# A nanobody against a pyridoxamine 5'-phosphate oxidase domain

An aspartate in a surface loop of the target lay against a valine, a tyrosine and an arginine of the starting nanobody. The target was a pyridoxamine 5'-phosphate oxidase N-terminal domain-containing protein from the Microgenomates group. All structures and outcomes described here were computed with a structural model, and remain plausible predictions that no measurement has checked.

The target, possibly a single domain of the protein: MSNKERLFQFFSSHPLMVISTVDANGKPQSAVVGFGQTEKLELFFGTSNTTRKYKNLNANSHVAAVIGWEEATVQYEGEARELVPGEELEQYKEAYYTKSPSSRQFGELPDERFFLITPKWIRYTDVKTHEVFEITL

The starting nanobody: EVQLVESGGGVVQPGGSLRLSCAASGFTFSDYVMYWYRQAAGIERELIASISIDGRTAYVDSVKGRFTISRDNSENTMYLQMNSLRAEDTGLYYCATRPDPDARLFLVWGQGTLVTVSS

Residues are numbered sequentially along each chain, without an antibody numbering scheme.

That aspartate, target D111, touched binder V33, accepted a hydrogen bond from binder Y35 and, along with neighbouring E112, formed salt bridges with binder R98. Beside it, target P110 rested against binder L47, S50 and A58. The binder's CDR3 loop also reached two helical residues of the target, the basic R52 and the aromatic F106. Each variant was made from the best design so far and compared with it.

## CDR3 and the surface from target F106 to D111

The first variant was Y35F+L105V+L107R. Binder Y35 had lain against target L109 and D111, while binder L107 rested on target F106 and binder L105 only grazed that ring. The calculation disfavored the combination, and no reliable pose emerged. Loss of the tyrosine hydroxyl or a new charge beside the target ring could each have been responsible, but their effects could not be separated.

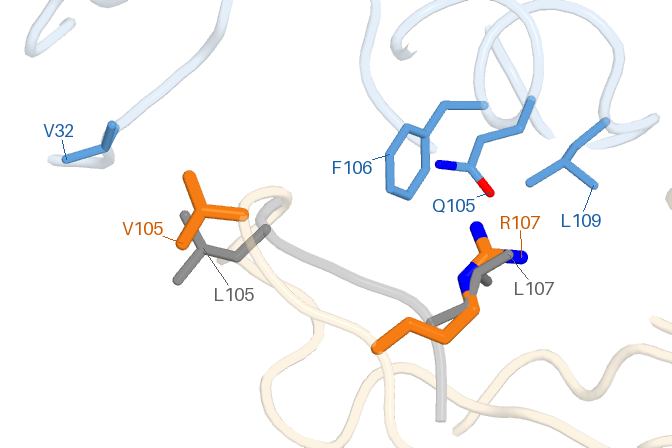
Binder edits L107R and L105V are shown near target V32, Q105, F106 and L109, with old side chains in gray, new ones in orange and target residues in blue. In every panel, a dashed line is a polar contact in that particular model; the description keeps to bonds found in a majority of the models.

D102S+R104P+L107I lay entirely within CDR3. Binder D102 had held target R52 through a salt bridge and a hydrogen bond to its backbone, binder R104 had brushed target V32, and binder L107 had contacted target F106. The modelled interaction got weaker, so the starting design was kept. The variant could not be placed with confidence. Serine removed a charge, proline restricted the backbone and isoleucine altered the packing shape, any of which might have mattered.

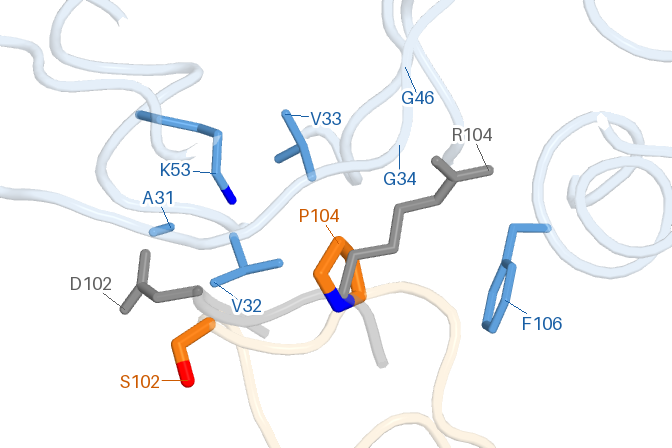
D102S and R104P are shown with the variant laid onto the earlier design's pose, near target residues including V32, K53 and F106.

In A58T+L105P+F106T, the CDR2 alanine had touched target P110, while binder L105 and binder F106 had both made only glancing contact with the target's own F106. This variant was strongly favored by the calculation, and all three edits were carried forward. Binder P105 now packed against the target ring, and binder R98 gained contact with target L109. Binder T58 stayed on target P110, and binder T106 remained peripheral. Proline may have set the loop into a closer fit, although no variant isolated its contribution.

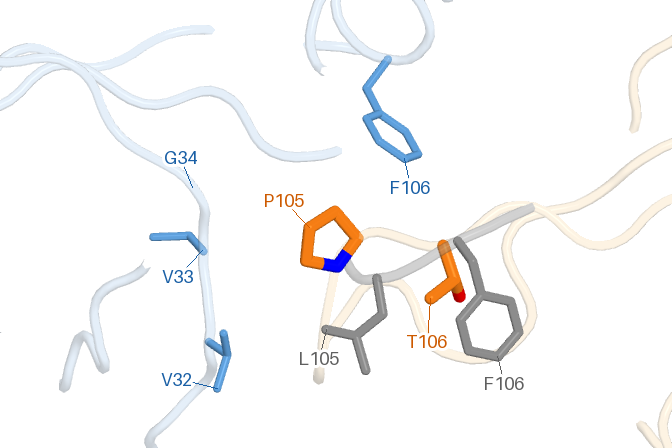
Binder edits L105P and F106T are shown beside target V32, V33, G34 and F106.

S50G+A103F+L107R came next. Binder S50 had touched target P110, binder A103 had made a backbone-to-backbone hydrogen bond with target V32, and binder L107 had lain across target Q105 and F106. The edits were predicted to destabilize the complex greatly and were dropped. With no dependable pose, the cause stayed uncertain. Glycine offered less surface, phenylalanine might have crowded the target strand, and arginine again replaced a nonpolar contact with a charge.

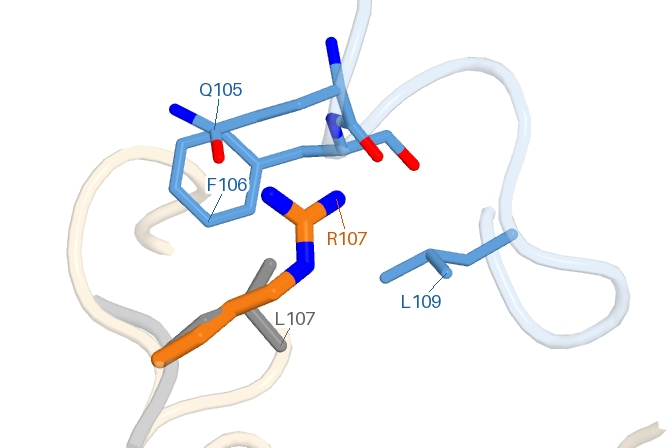
L107R is shown near target Q105, F106 and L109, with the variant laid onto the earlier design's pose.

## The tip and flanks of CDR3

D102N exchanged an acid for its neutral amide. In the best design so far, binder D102 touched target T51 and R52, hydrogen-bonded to the R52 backbone and formed salt bridges with R52 and K53. The modelled interaction weakened, and aspartate was retained. Asparagine kept only the T51 contact. New packing elsewhere, of binder Y35, I53 and R104 on target D111, T50 and L16 respectively, did not compensate. Because the two side chains are nearly the same size, the result pointed to the value of negative charge beside this basic patch.

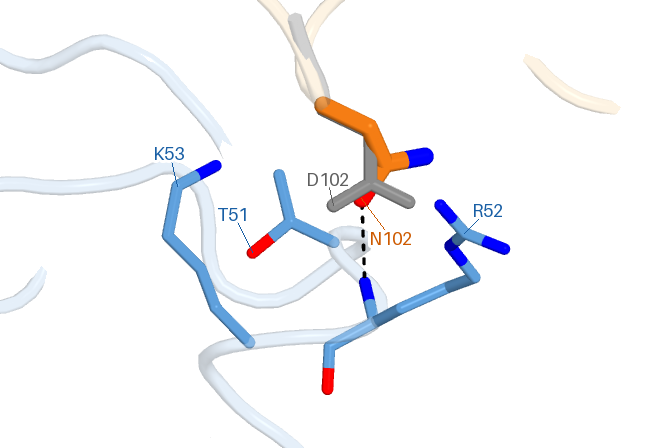
D102N is shown with target T51, R52 and K53.

L107T altered only the binder leucine that lay on target Q105 and F106. The calculation strongly disfavored it, so leucine stayed. The model found no convincing placement for the variant. Threonine is shorter, more polar and branched close to the backbone, and it probably could not cover the face of the target helix as leucine had.

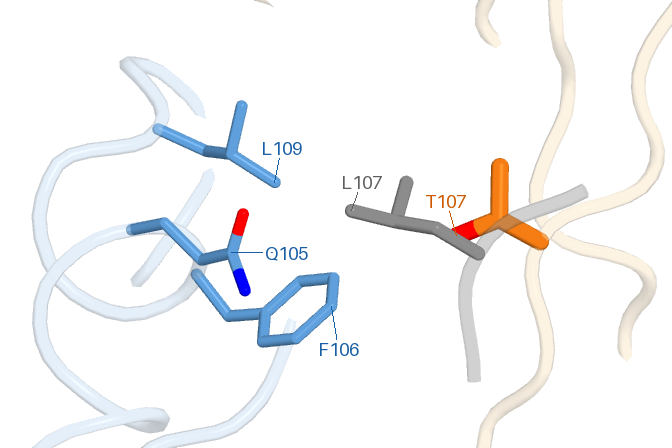
L107T is shown with target Q105, F106 and L109.

P99G changed a binder residue that had no consistent contact with the target. It was predicted to stabilize the complex and joined the best design so far. Glycine made no steady contact either, but contacts shifted along the loop. Binder D102, R104 and P105 gained packing on target A31, L16 and V33 respectively. Meanwhile binder R98 left target L109, and binder D102 lost both its contact with target T51 and its bond to the R52 backbone. The benefit was presumably indirect, with a freer backbone letting CDR3 settle toward the target's strands.

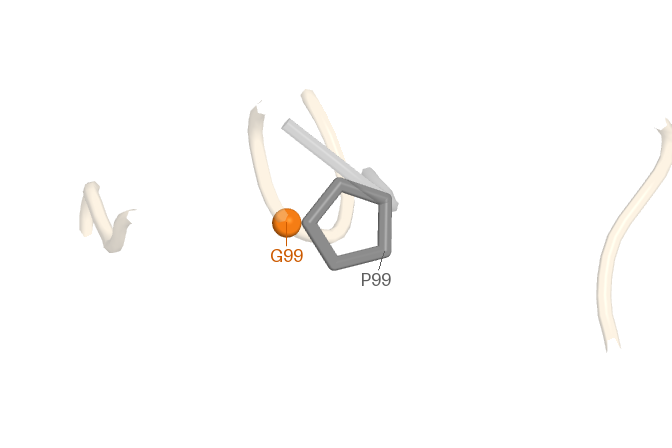
P99G is shown with no target residue close enough to be drawn.

In A103D+R104I+L107A, the original alanine at this stage only skimmed target V32, the arginine lay on target L16, and the leucine covered target Q105 and F106. The modelled interaction got much weaker, and the edits were set aside. Binder D103 still hardly reached target V32, while I104 packed on that valine instead of L16. Binder A107 kept target F106 but lost Q105, and binder S50 came away from target P110. Shortening the leucine was a plausible cause, consistent with L107T, though an acid beside a nonpolar strand could also have contributed.

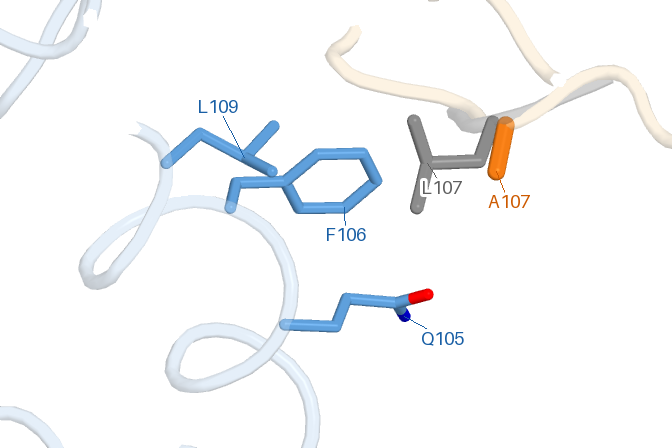
L107A is shown with target Q105, F106 and L109.

T106Y put an aromatic ring where binder T106 had made only marginal contact with target F106. The variant was disfavored by the calculation and was not kept. Tyrosine engaged the target ring no more than threonine had. Binder D102 regained packing and a hydrogen bond with target R52 but left A31, binder P101 lost a backbone hydrogen bond to target K53, and binder P105 lost target V33. The added bulk seemed to disturb the loop without supplying a useful contact of its own.

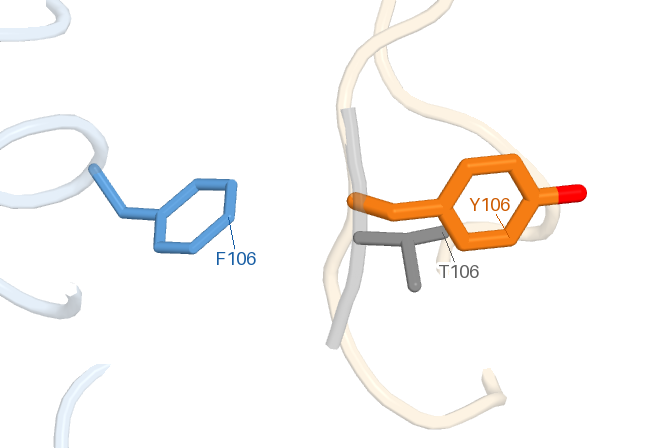
Binder edit T106Y is shown beside target F106.

## The target's strands and acidic loop

R104F replaced the binder arginine that rested on target L16. The modelled interaction got stronger, and the edit was carried forward. Phenylalanine spanned target L16 and V32, both nonpolar strand residues. Binder D102 also gave up target A31 and recovered its contacts with T51 and R52, including the hydrogen bond to the R52 backbone. An uncharged ring probably suited this patch because it could cover both side chains without the cost of drawing a charged group out of water.

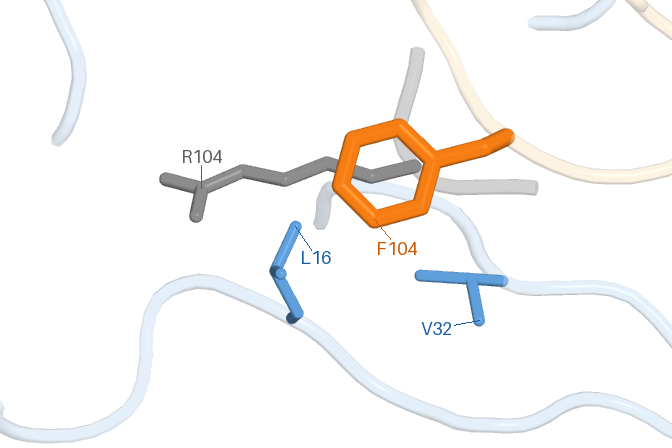
R104F is shown with target L16 and V32.

Y35K changed the CDR1 tyrosine that lay against target L109 and hydrogen-bonded to target D111. A large destabilization of the complex was predicted, and tyrosine was retained. No trustworthy pose was obtained. Although lysine can pair with an aspartate, its flexible chain probably could not replace a flat ring that covered the leucine while holding a hydroxyl toward the acid.

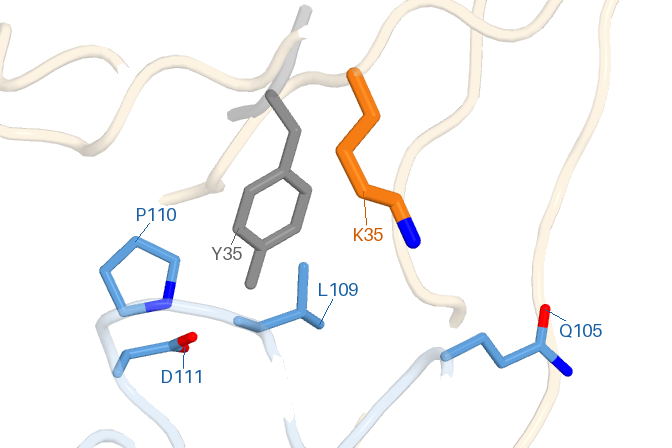
Y35K is shown with target Q105, L109, P110 and D111.

## Around target R52, P110 and V32

D102E lengthened the binder acid that touched target T51 and R52 and bonded to the R52 backbone. The modelled interaction was essentially unchanged, so aspartate stayed. Glutamate preserved those contacts and added a salt bridge with R52, while binder P101 lost its packing on target T51. The site appeared to accept either acid, and the added salt bridge brought no net gain.

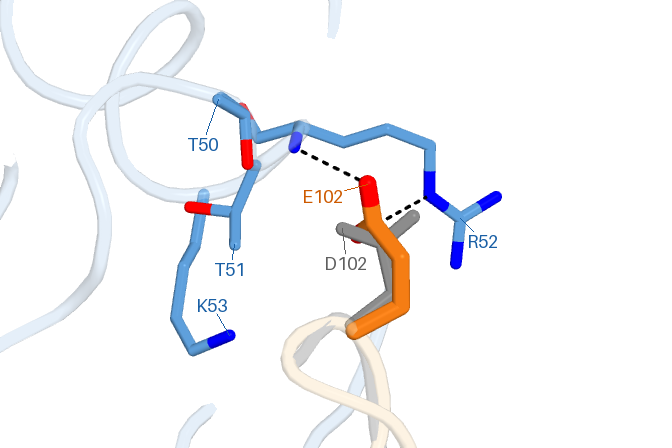
D102E is shown with target T50, T51, R52 and K53.

S50D introduced a charge at the CDR2 serine that touched target P110. The calculation neither favored nor disfavored it, and serine was kept. Aspartate made the same contact, which suggested that this position could accommodate a small polar side chain with or without a negative charge.

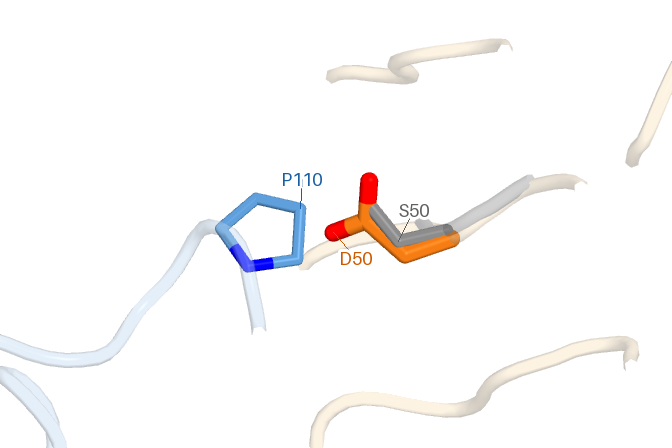
S50D is shown beside target P110.

A103M enlarged the binder residue whose backbone was hydrogen-bonded to that of target V32. It was predicted to destabilize the complex, and alanine remained. The backbone bond survived, but binder P105 lost its packing on target V32 and V33. The longer side chain may have kept the neighbouring part of the loop from lying close to the strand.

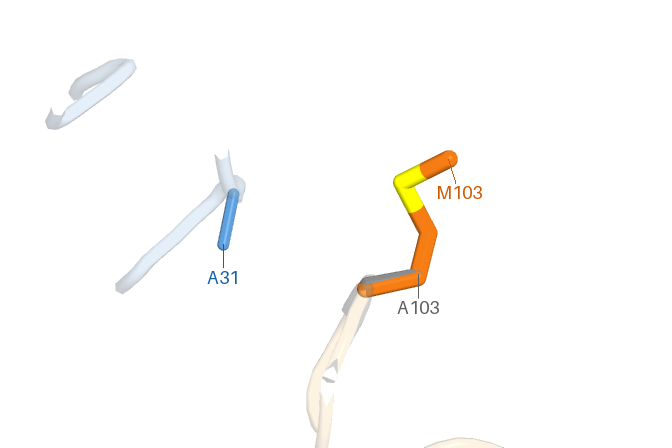
A103M is shown beside target A31.

D102K reversed the charge of the binder aspartate lying against target T51 and R52. The modelled interaction became far weaker, and the edit was rejected. Lysine found no lasting partner. Binder P101 lost its contacts with target T51 and K53, and binder A103 lost its backbone bond to target V32, while binder I53 gained a contact with target T50. Repulsion from target R52 and K53 probably displaced the loop, in keeping with the order of the single edits here: either acid ranked above the amide, and the base fared worst.

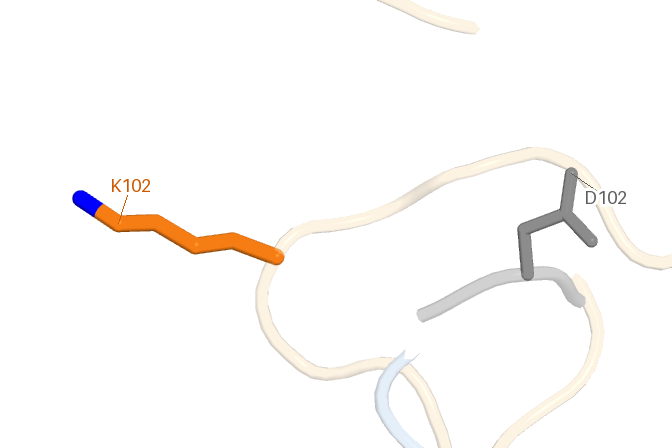
D102K is shown with the old binder laid onto the new pose and no target residue close enough to be drawn.

## The interface as a whole

The best design overall carried A58T+P99G+R104F+L105P+F106T. The calculation strongly favored it over the start, and its interface was predicted with confidence.

Its sequence: EVQLVESGGGVVQPGGSLRLSCAASGFTFSDYVMYWYRQAAGIERELIASISIDGRTTYVDSVKGRFTISRDNSENTMYLQMNSLRAEDTGLYYCATRGDPDAFPTLVWGQGTLVTVSS

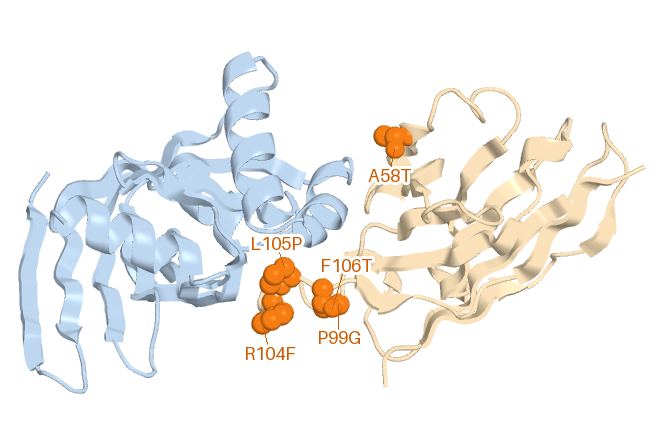
The whole final complex is shown with the target in pale blue, the binder in pale orange and the side chains that differ from the start as orange spheres.

At the target's acidic loop, the predictions favored binder Y35, with its ring on target L109 and its hydrogen bond to D111. Binder R98 paired with target D111 and E112, and binder V33 and L47 added packing, though these three were never varied. Small polar residues at binder positions 50 and 58 sat against target P110.

Along CDR3, the predictions favored an acid at position 102 facing target R52 and K53, a small alanine at 103 where the backbones paired, phenylalanine at 104 over target L16 and V32, and leucine at 107 across target Q105 and F106. Glycine was preferred to proline at binder position 99, apparently through the shape of the loop. Binder P105 joined target V32, V33 and F106 into one packing surface, although its benefit was seen only together with binder T58 and T106.

The changes to avoid, according to the calculation, were lysine at binder position 35, a neutral or especially a positive residue at 102, added bulk at 103 or 106, and a shorter or more polar side chain at 107.